The target was nucleoside 2-deoxyribosyltransferase from Micromonospora.

Target sequence: MTTRLTITLCGSLTRAGRDLTRVHRALALAGHLVHAPTPPLPGEPTPTPEQYANLVLRHHAAIRRSDLVIAICPDGEPGDATRSEMAYAQLVGRHTRWAYDIDALLVDIAAGRLDQTEVPA

Starting nanobody, numbered sequentially along its chain: QVKLQESGGGLVQPGGSLRLSCASSVPVSSLIFMGWYRQAPGKQRELVAGIFISNIAGYADSVKGRFTISRDDAKNTVFLQMNSLTTEDTAVYYCNALRFEDDDLKMYWGQGTQVTVSS

In silico complex, binder last:
């Protein structure tokens, strides 16, 4: 029985959306509690600055409650949003992992190898 | 465009204090993030401290308890109070800001201010 973690996923919905979904589902099937970016609906207007700030605040709250924050970056070139979210995670003392090889991450999830146990002081 | 102007760097003895300032050309309350990175010679730029739109501050482990970041919305300025400085804190300190604009996040940097801790 693997230890259940609370995990926040970061990544570009436009460039990594499929991989975000793959990882999200794999983590959920492995019994983890997962927060992931909320994709816009088709035709949805661009968020206002206030609406965007609400999304950022919601995501940061999820990071503060997480054991691990994973950035999904299959193209190896994270955008500024992902960099900012990972910087936030580091500043608030959460464990972080950058995932460039998504298939390898999926193998680790299935094998229970995300159970890295050091809790920030 | 966001313009960031740093000030307050200089030479200080170990154990001393410095206060860095970063003035923003836009309201700091409208920024997703504003904070400080540093880069020592031959090293990668590293995150030091930041304050987010929620007004929650965060710190790298190496500076926790010694550095304090604060925000003055009336002056559009972020401050980094650096206490109990050691030679390991010697670096160029860069102000950094993140703003949502034109459907994307844009990152802005100051020109940097030198902090030298030397006996």
């Amino acid at each position: 029985m693997t230890t259940r973690l609370t995990i926040t996923l970061c990544g570009s919905l436009t460039r990594a959306g499929r991989d975000l979904t793959r990882v999200h589902r794999a983590l959920a099937l492995a019994g983890h509690l997962v927060h992931a970016p909320t994709p816009p609906l088709p035709g949805e207007p661009t968020p206002t600055p206030e609406q965007y700030a609400n999304l950022v605040l919601r995501h940061h709250a999820a990071i503060r409650r997480s054991d691990l924050v994973i950035a999904i970056c299959p193209d190896g070139e994270p955008g500024d949003a992902t960099r900012s979210e990972m910087a936030y995670a580091q500043l608030v003392g959460r464990h972080t992992r950058w995932a460039y090889d998504i298939d390898a991450l999926l193998v680790d999830i299935a094998a229970g190898r995300l159970d890295q146990t050091e809790v920030p002081a | 465009q966001v313009k960031l102007q740093e000030s307050g760097g200089g030479l200080v003895q170990p154990g001393g204090s410095l206060r860095l300032s970063c003035a923003s050309s836009v309201p700091v309350s409208s920024l997703i993030f504003m904070g400080w990175y540093r880069q020592a010679p031959g090293k990668q730029r590293e995150l030091v401290a930041g304050i987010f739109i929620s007004n929650i501050a965060g710190y790298a482990d190496s500076v926790k308890g010694r550095f304090t970041i604060s925000r003055d919305d009336a002056k559009n300025t972020v401050f980094l109070q650096m206490n109990s400085l050691t030679t390991e804190d010697t670096a160029v300190y860069y102000c950094n800001a993140l703003r949502f604009e034109d459907d994307d996040l844009k990152m802005y940097w100051g020109q940097g201010t030198q902090v030298t801790v030397s006996s």

All structures and binding effects described here were computed, and none was measured in a laboratory.

Given F100Y, the first design was expected to surpass the starting nanobody in binding. In the binder's CDR3, F100 had packed against target Y52. Tyrosine kept that contact, added packing against target T48 and P49, and hydrogen-bonded to the backbone of P47. Its hydroxyl probably helped anchor the ring, since loop backbones often have polar groups available. Although binder I56 lost contact with target R64, this design became the baseline.

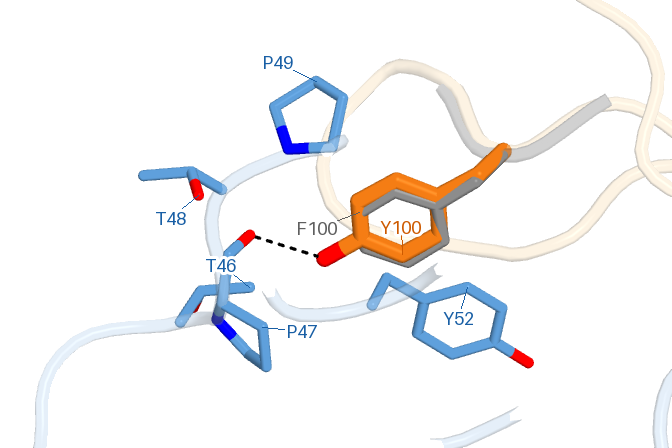
F100Y beside target P47, T48, P49 and Y52, with the old side chain in gray, the new one in orange and target residues in blue. Here and below, any dashes link polar atoms that lie close in one sampled model; the description keeps to bonds found in a majority of the models.

With L105N, the modelled complex seemed about as tightly bound as the baseline. This CDR3 leucine had rested against target Y52 and A81. Asparagine touched both and added a hydrogen bond to Y52. A polar group gives up bonds to water when it enters an interface, which may have cancelled the gain. The change was not kept.

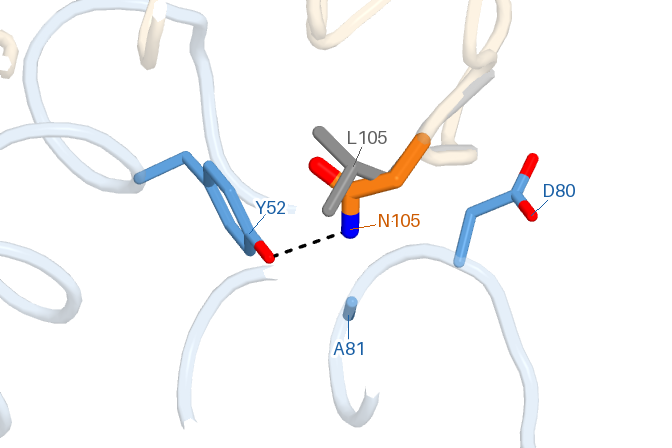
L105N with target Y52, D80 and A81.

L98P amounted to a large downgrade in predicted binding. L98, in the binder's CDR3, had packed against target D80, but the proline variant could not be placed reliably on the target. Proline restricts the backbone and lacks an amide hydrogen, so it may have distorted the base of the loop.

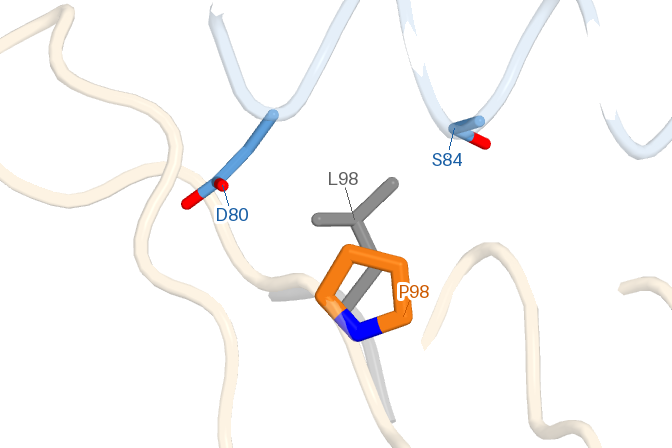
L98P laid onto the earlier design's pose, near target D80 and S84.

As for G58L, the binder ended up with far weaker predicted binding. The glycine in CDR2 had only grazed target L91, and with leucine there was no dependable model of the complex. Adding a greasy side chain near a target leucine can look attractive, but this one may have suited neither the space nor its other neighbors.

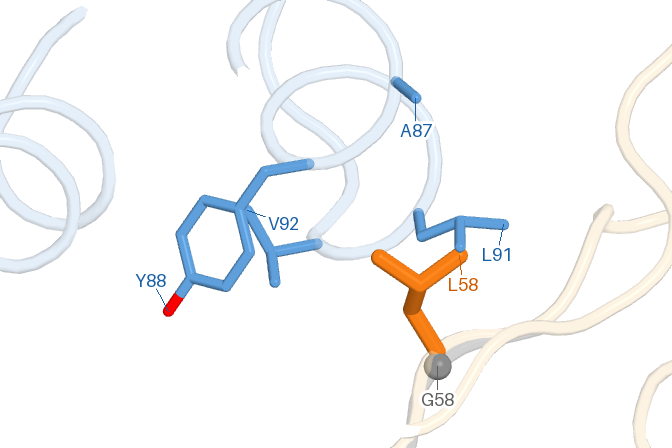
G58L superimposed on the earlier design's pose, with target A87, Y88, L91 and V92.

Given D103S, the design was expected to roughly equal the baseline, which stayed in place. Aspartate and serine both packed against target T46 from this CDR3 position, suggesting that the negative charge contributed little.

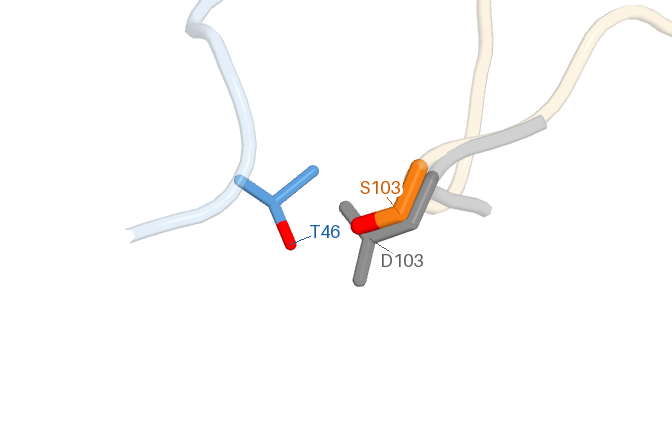
D103S next to target T46.

With L105R, the complex seemed more loosely bound in the prediction. Arginine preserved leucine's packing against target Y52 and A81, and added a hydrogen bond to Y52 and a salt bridge with E85. Binder M107 also gained contact with target R83 and S84. These gains did not explain the decline. One possibility was that desolvating and immobilizing a long, charged side chain cost more than its bonds returned.

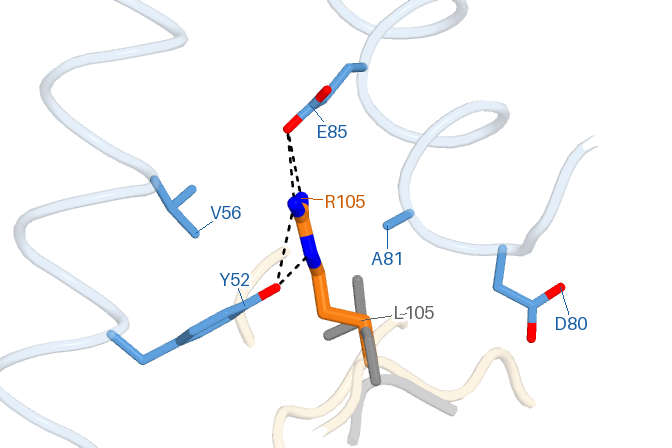
L105R among target Y52, V56, D80, A81 and E85.

Y100A came out as a severe downgrade to computed binding, and the binder's placement became uncertain. Alanine had neither the ring that lay against target T48, P49 and Y52 nor the hydroxyl that reached the P47 backbone. The size of the loss suggested that binder Y100 was a main anchor.

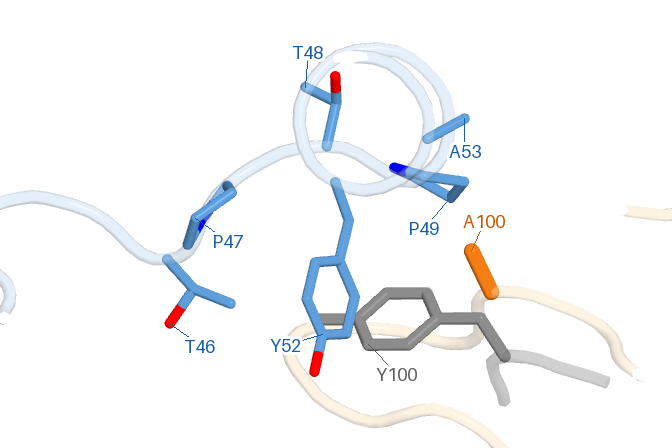
Y100A with target T46 through P49, Y52 and A53.

As for L98I, the binder was predicted to bind worse. Leucine had touched target D80, whereas isoleucine packed against S84, and binder I53 lost contact with target A53. Isoleucine branches closer to the backbone, which may have nudged the binder while offering no hydrogen-bonding group to these polar neighbors.

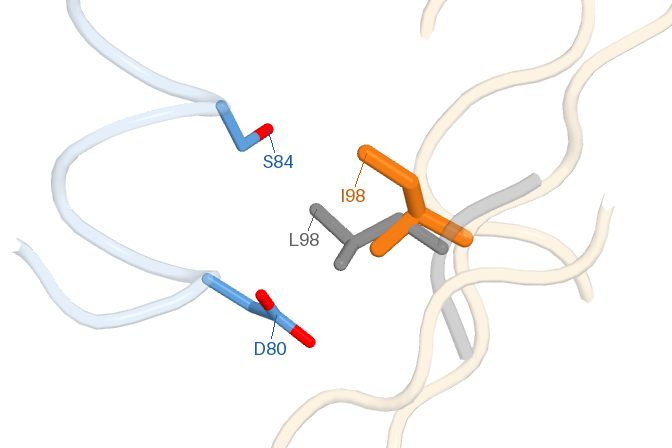
L98I beside target D80 and S84.

Given F52Y, the design was expected to fall far short of the baseline. The binder's F52, in CDR2, had nestled against target H60, Y88 and L91, and the variant yielded no trustworthy arrangement. The same phenylalanine-to-tyrosine change had helped at binder position 100, but here the hydroxyl may have lacked room or a partner.

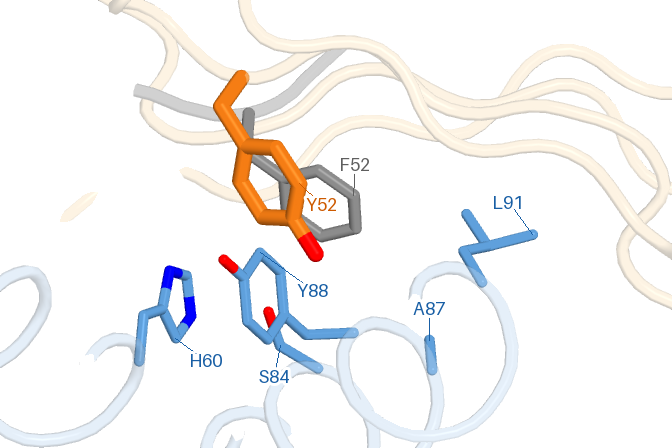
F52Y laid onto the earlier design's pose, with target H60, S84, A87, Y88 and L91.

With I32V and L98D together, the modelled complex seemed much more tightly bound. In CDR1, the smaller valine kept isoleucine's contact with target Y52 but gave up V56. In CDR3, aspartate traded leucine's packing against target D80 for a hydrogen bond to S84, and binder M107 gained packing against S84 too. A short polar side chain plausibly suited this polar patch, though neither change was tested alone, so the credit could not be divided. Both entered the baseline.

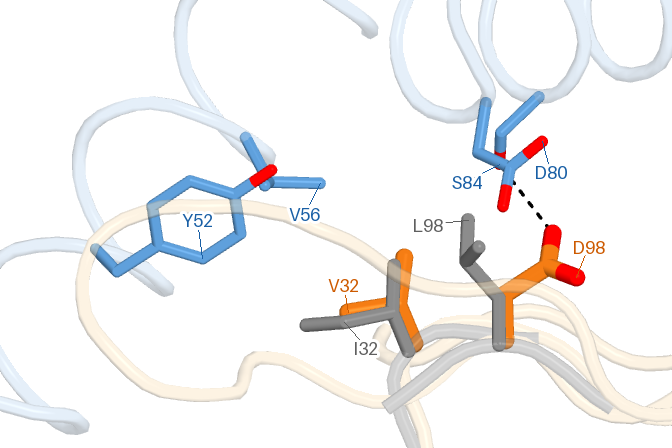
I32V and L98D with target Y52, V56, D80 and S84.

L105F was an essentially neutral change for predicted binding and was not carried forward. Leucine by then packed against target Y52, D80 and A81, and phenylalanine extended this to S84. As with asparagine, a new contact from this position brought no clear benefit.

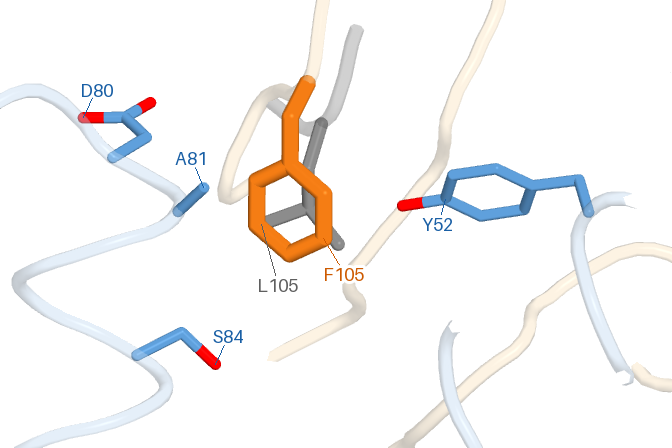
L105F among target Y52, D80, A81 and S84.

As for S54F with Y100N, the binder ended up binding far worse in the computation, with no well-defined position on the target. S54, in CDR2, had only brushed target L57, while Y100 had packed against target P49 and Y52 and bonded to the P47 backbone. Losing that ring could have been enough, judging from Y100A, but the bulky F54 might also have contributed.

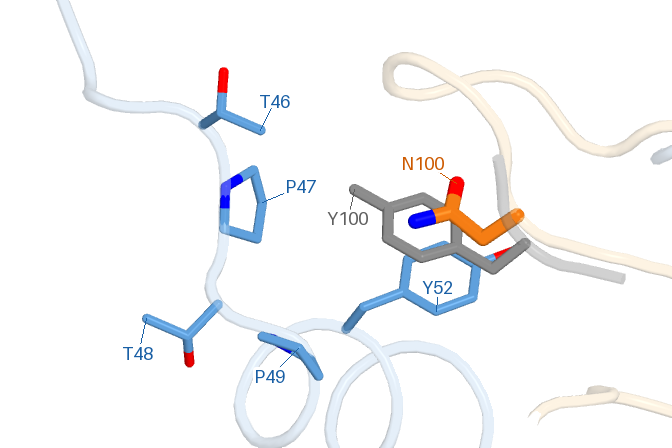
Y100N near target T46 through P49 and Y52.

Given G50M, the design was expected to bind far less well than the baseline. This CDR2 glycine had made only glancing contact with target L91, and the methionine variant could not be docked with confidence. A long side chain may have crowded the surfaces where glycine had let them sit close.

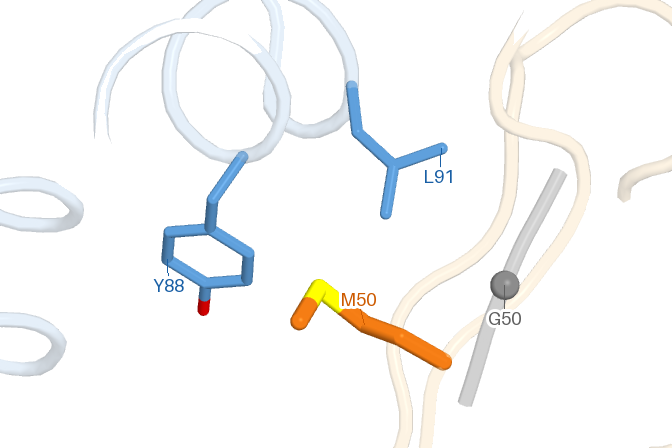
G50M beside target Y88 and L91.

With M107W, the predicted complex seemed much more loosely bound. In CDR3, methionine had packed against target D80, R83 and S84 and hydrogen-bonded to D80 through its own backbone. Tryptophan retained all this and added a bond to the D80 backbone, while binder L105 lost contact with D80. That modest exchange hardly accounted for so large a drop, though the rigid ring may have fitted less comfortably than flexible methionine.

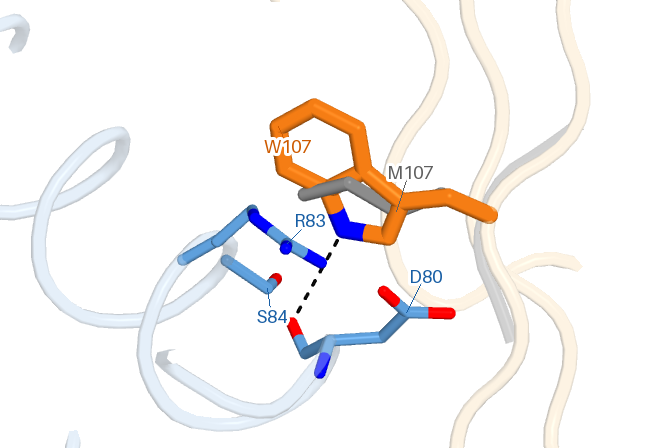
M107W with target D80, R83 and S84.

G58Y represented a steep downgrade in expected binding. Where the binder's glycine had skimmed target L91, tyrosine left the complex without a reliable model. Together with G58L, this suggested that bulky, largely nonpolar side chains fitted poorly here.

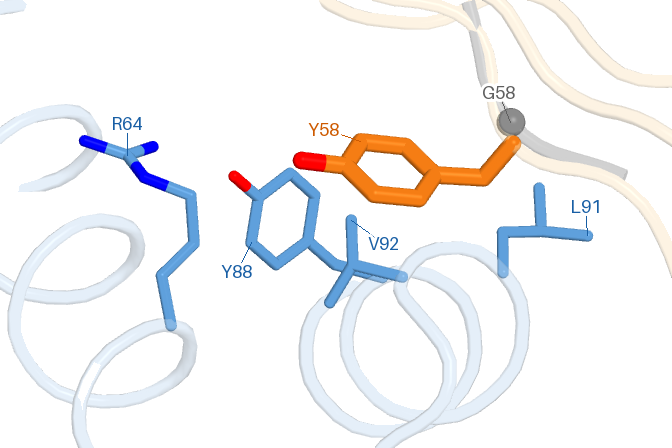
G58Y superimposed on the earlier design's pose, near target R64, Y88, L91 and V92.

As for Y100G, predicted binding ended up far worse, and the binding arrangement was again unresolved. Glycine removed the side chain that had bonded to the target's P47 backbone and packed against P49 and Y52, and it may also have loosened CDR3. The result agreed with Y100A in pointing to the ring's importance.

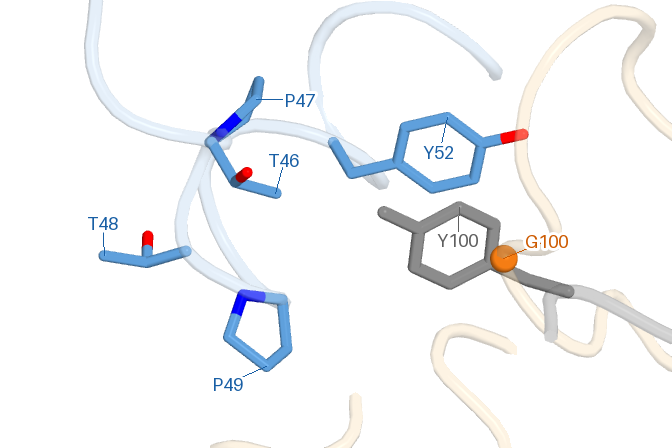
Y100G with target T46 through P49 and Y52.

Given G58D, the design was expected to surpass the baseline by a wide margin. In place of glycine's faint contact with target L91, aspartate formed a salt bridge with R64, hydrogen-bonded to Y88 and packed against Y88 and V92. Binder V32 also gained contact with target A53. The earlier losses at position 58 therefore had not meant that glycine was required. Unlike leucine and tyrosine, aspartate was compact and negative, which probably matched both the space and the nearby arginine. This design became the baseline.

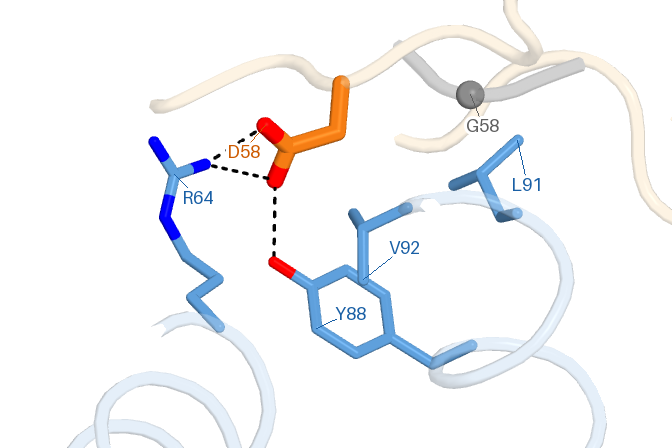
G58D among target R64, Y88, L91 and V92.

With D103G, the modelled complex seemed about as tightly bound as before, and the baseline was retained. The binder's packing against target T46 dwindled to a slight touch. As with D103S, this suggested that the side chain mattered little.

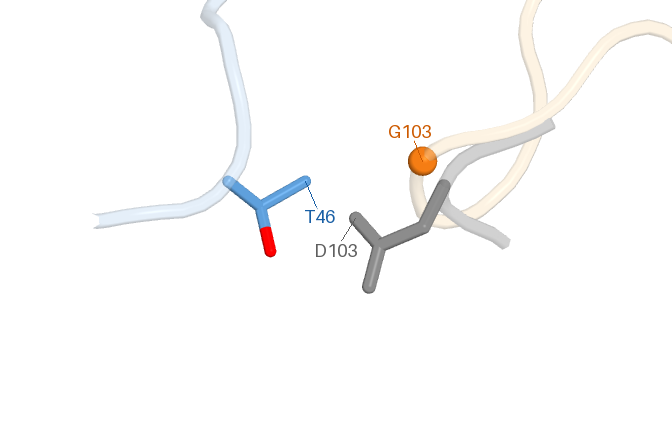
D103G next to target T46.

The best design overall carried I32V, G58D, L98D and F100Y. It was predicted to bind far better than the starting nanobody, with a confidently modelled interface.

Final sequence: QVKLQESGGGLVQPGGSLRLSCASSVPVSSLVFMGWYRQAPGKQRELVAGIFISNIADYADSVKGRFTISRDDAKNTVFLQMNSLTTEDTAVYYCNADRYEDDDLKMYWGQGTQVTVSS

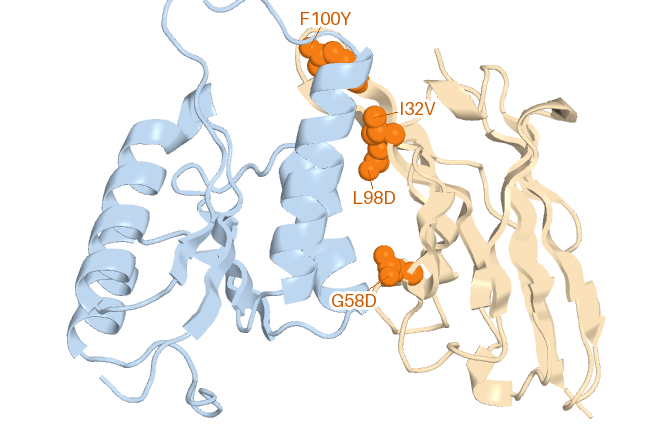
The whole final complex, with the target in pale blue, the binder in pale orange and side chains that differ from the start as orange spheres.

The predictions favored a binder that combined fitted aromatic rings with short, well-placed polar groups. Binder position 100 did best with tyrosine, packing against target P49 and Y52 and bonding to the P47 backbone. Position 52 favored phenylalanine over tyrosine against target L57, H60 and Y88, and position 58 favored aspartate facing target R64 and Y88. Aspartate at 98, bonded to target S84, was favored in combination with valine at 32. Methionine suited 107 beside target D80 and S84, and glycine was preferred to methionine at 50. Framework Y37 and L47 added packing around target A87, though neither was varied.

Binder position 103 tolerated serine and glycine, and 105 accepted asparagine and phenylalanine, all without clear gain. The predictions argued against removing the ring at 100, adding bulk at 50, 58 or 107, placing proline or isoleucine at 98, and putting arginine at 105. Throughout, extra contacts alone were a poor guide to predicted binding, which appeared to depend on whether a side chain's size and polarity matched its surroundings.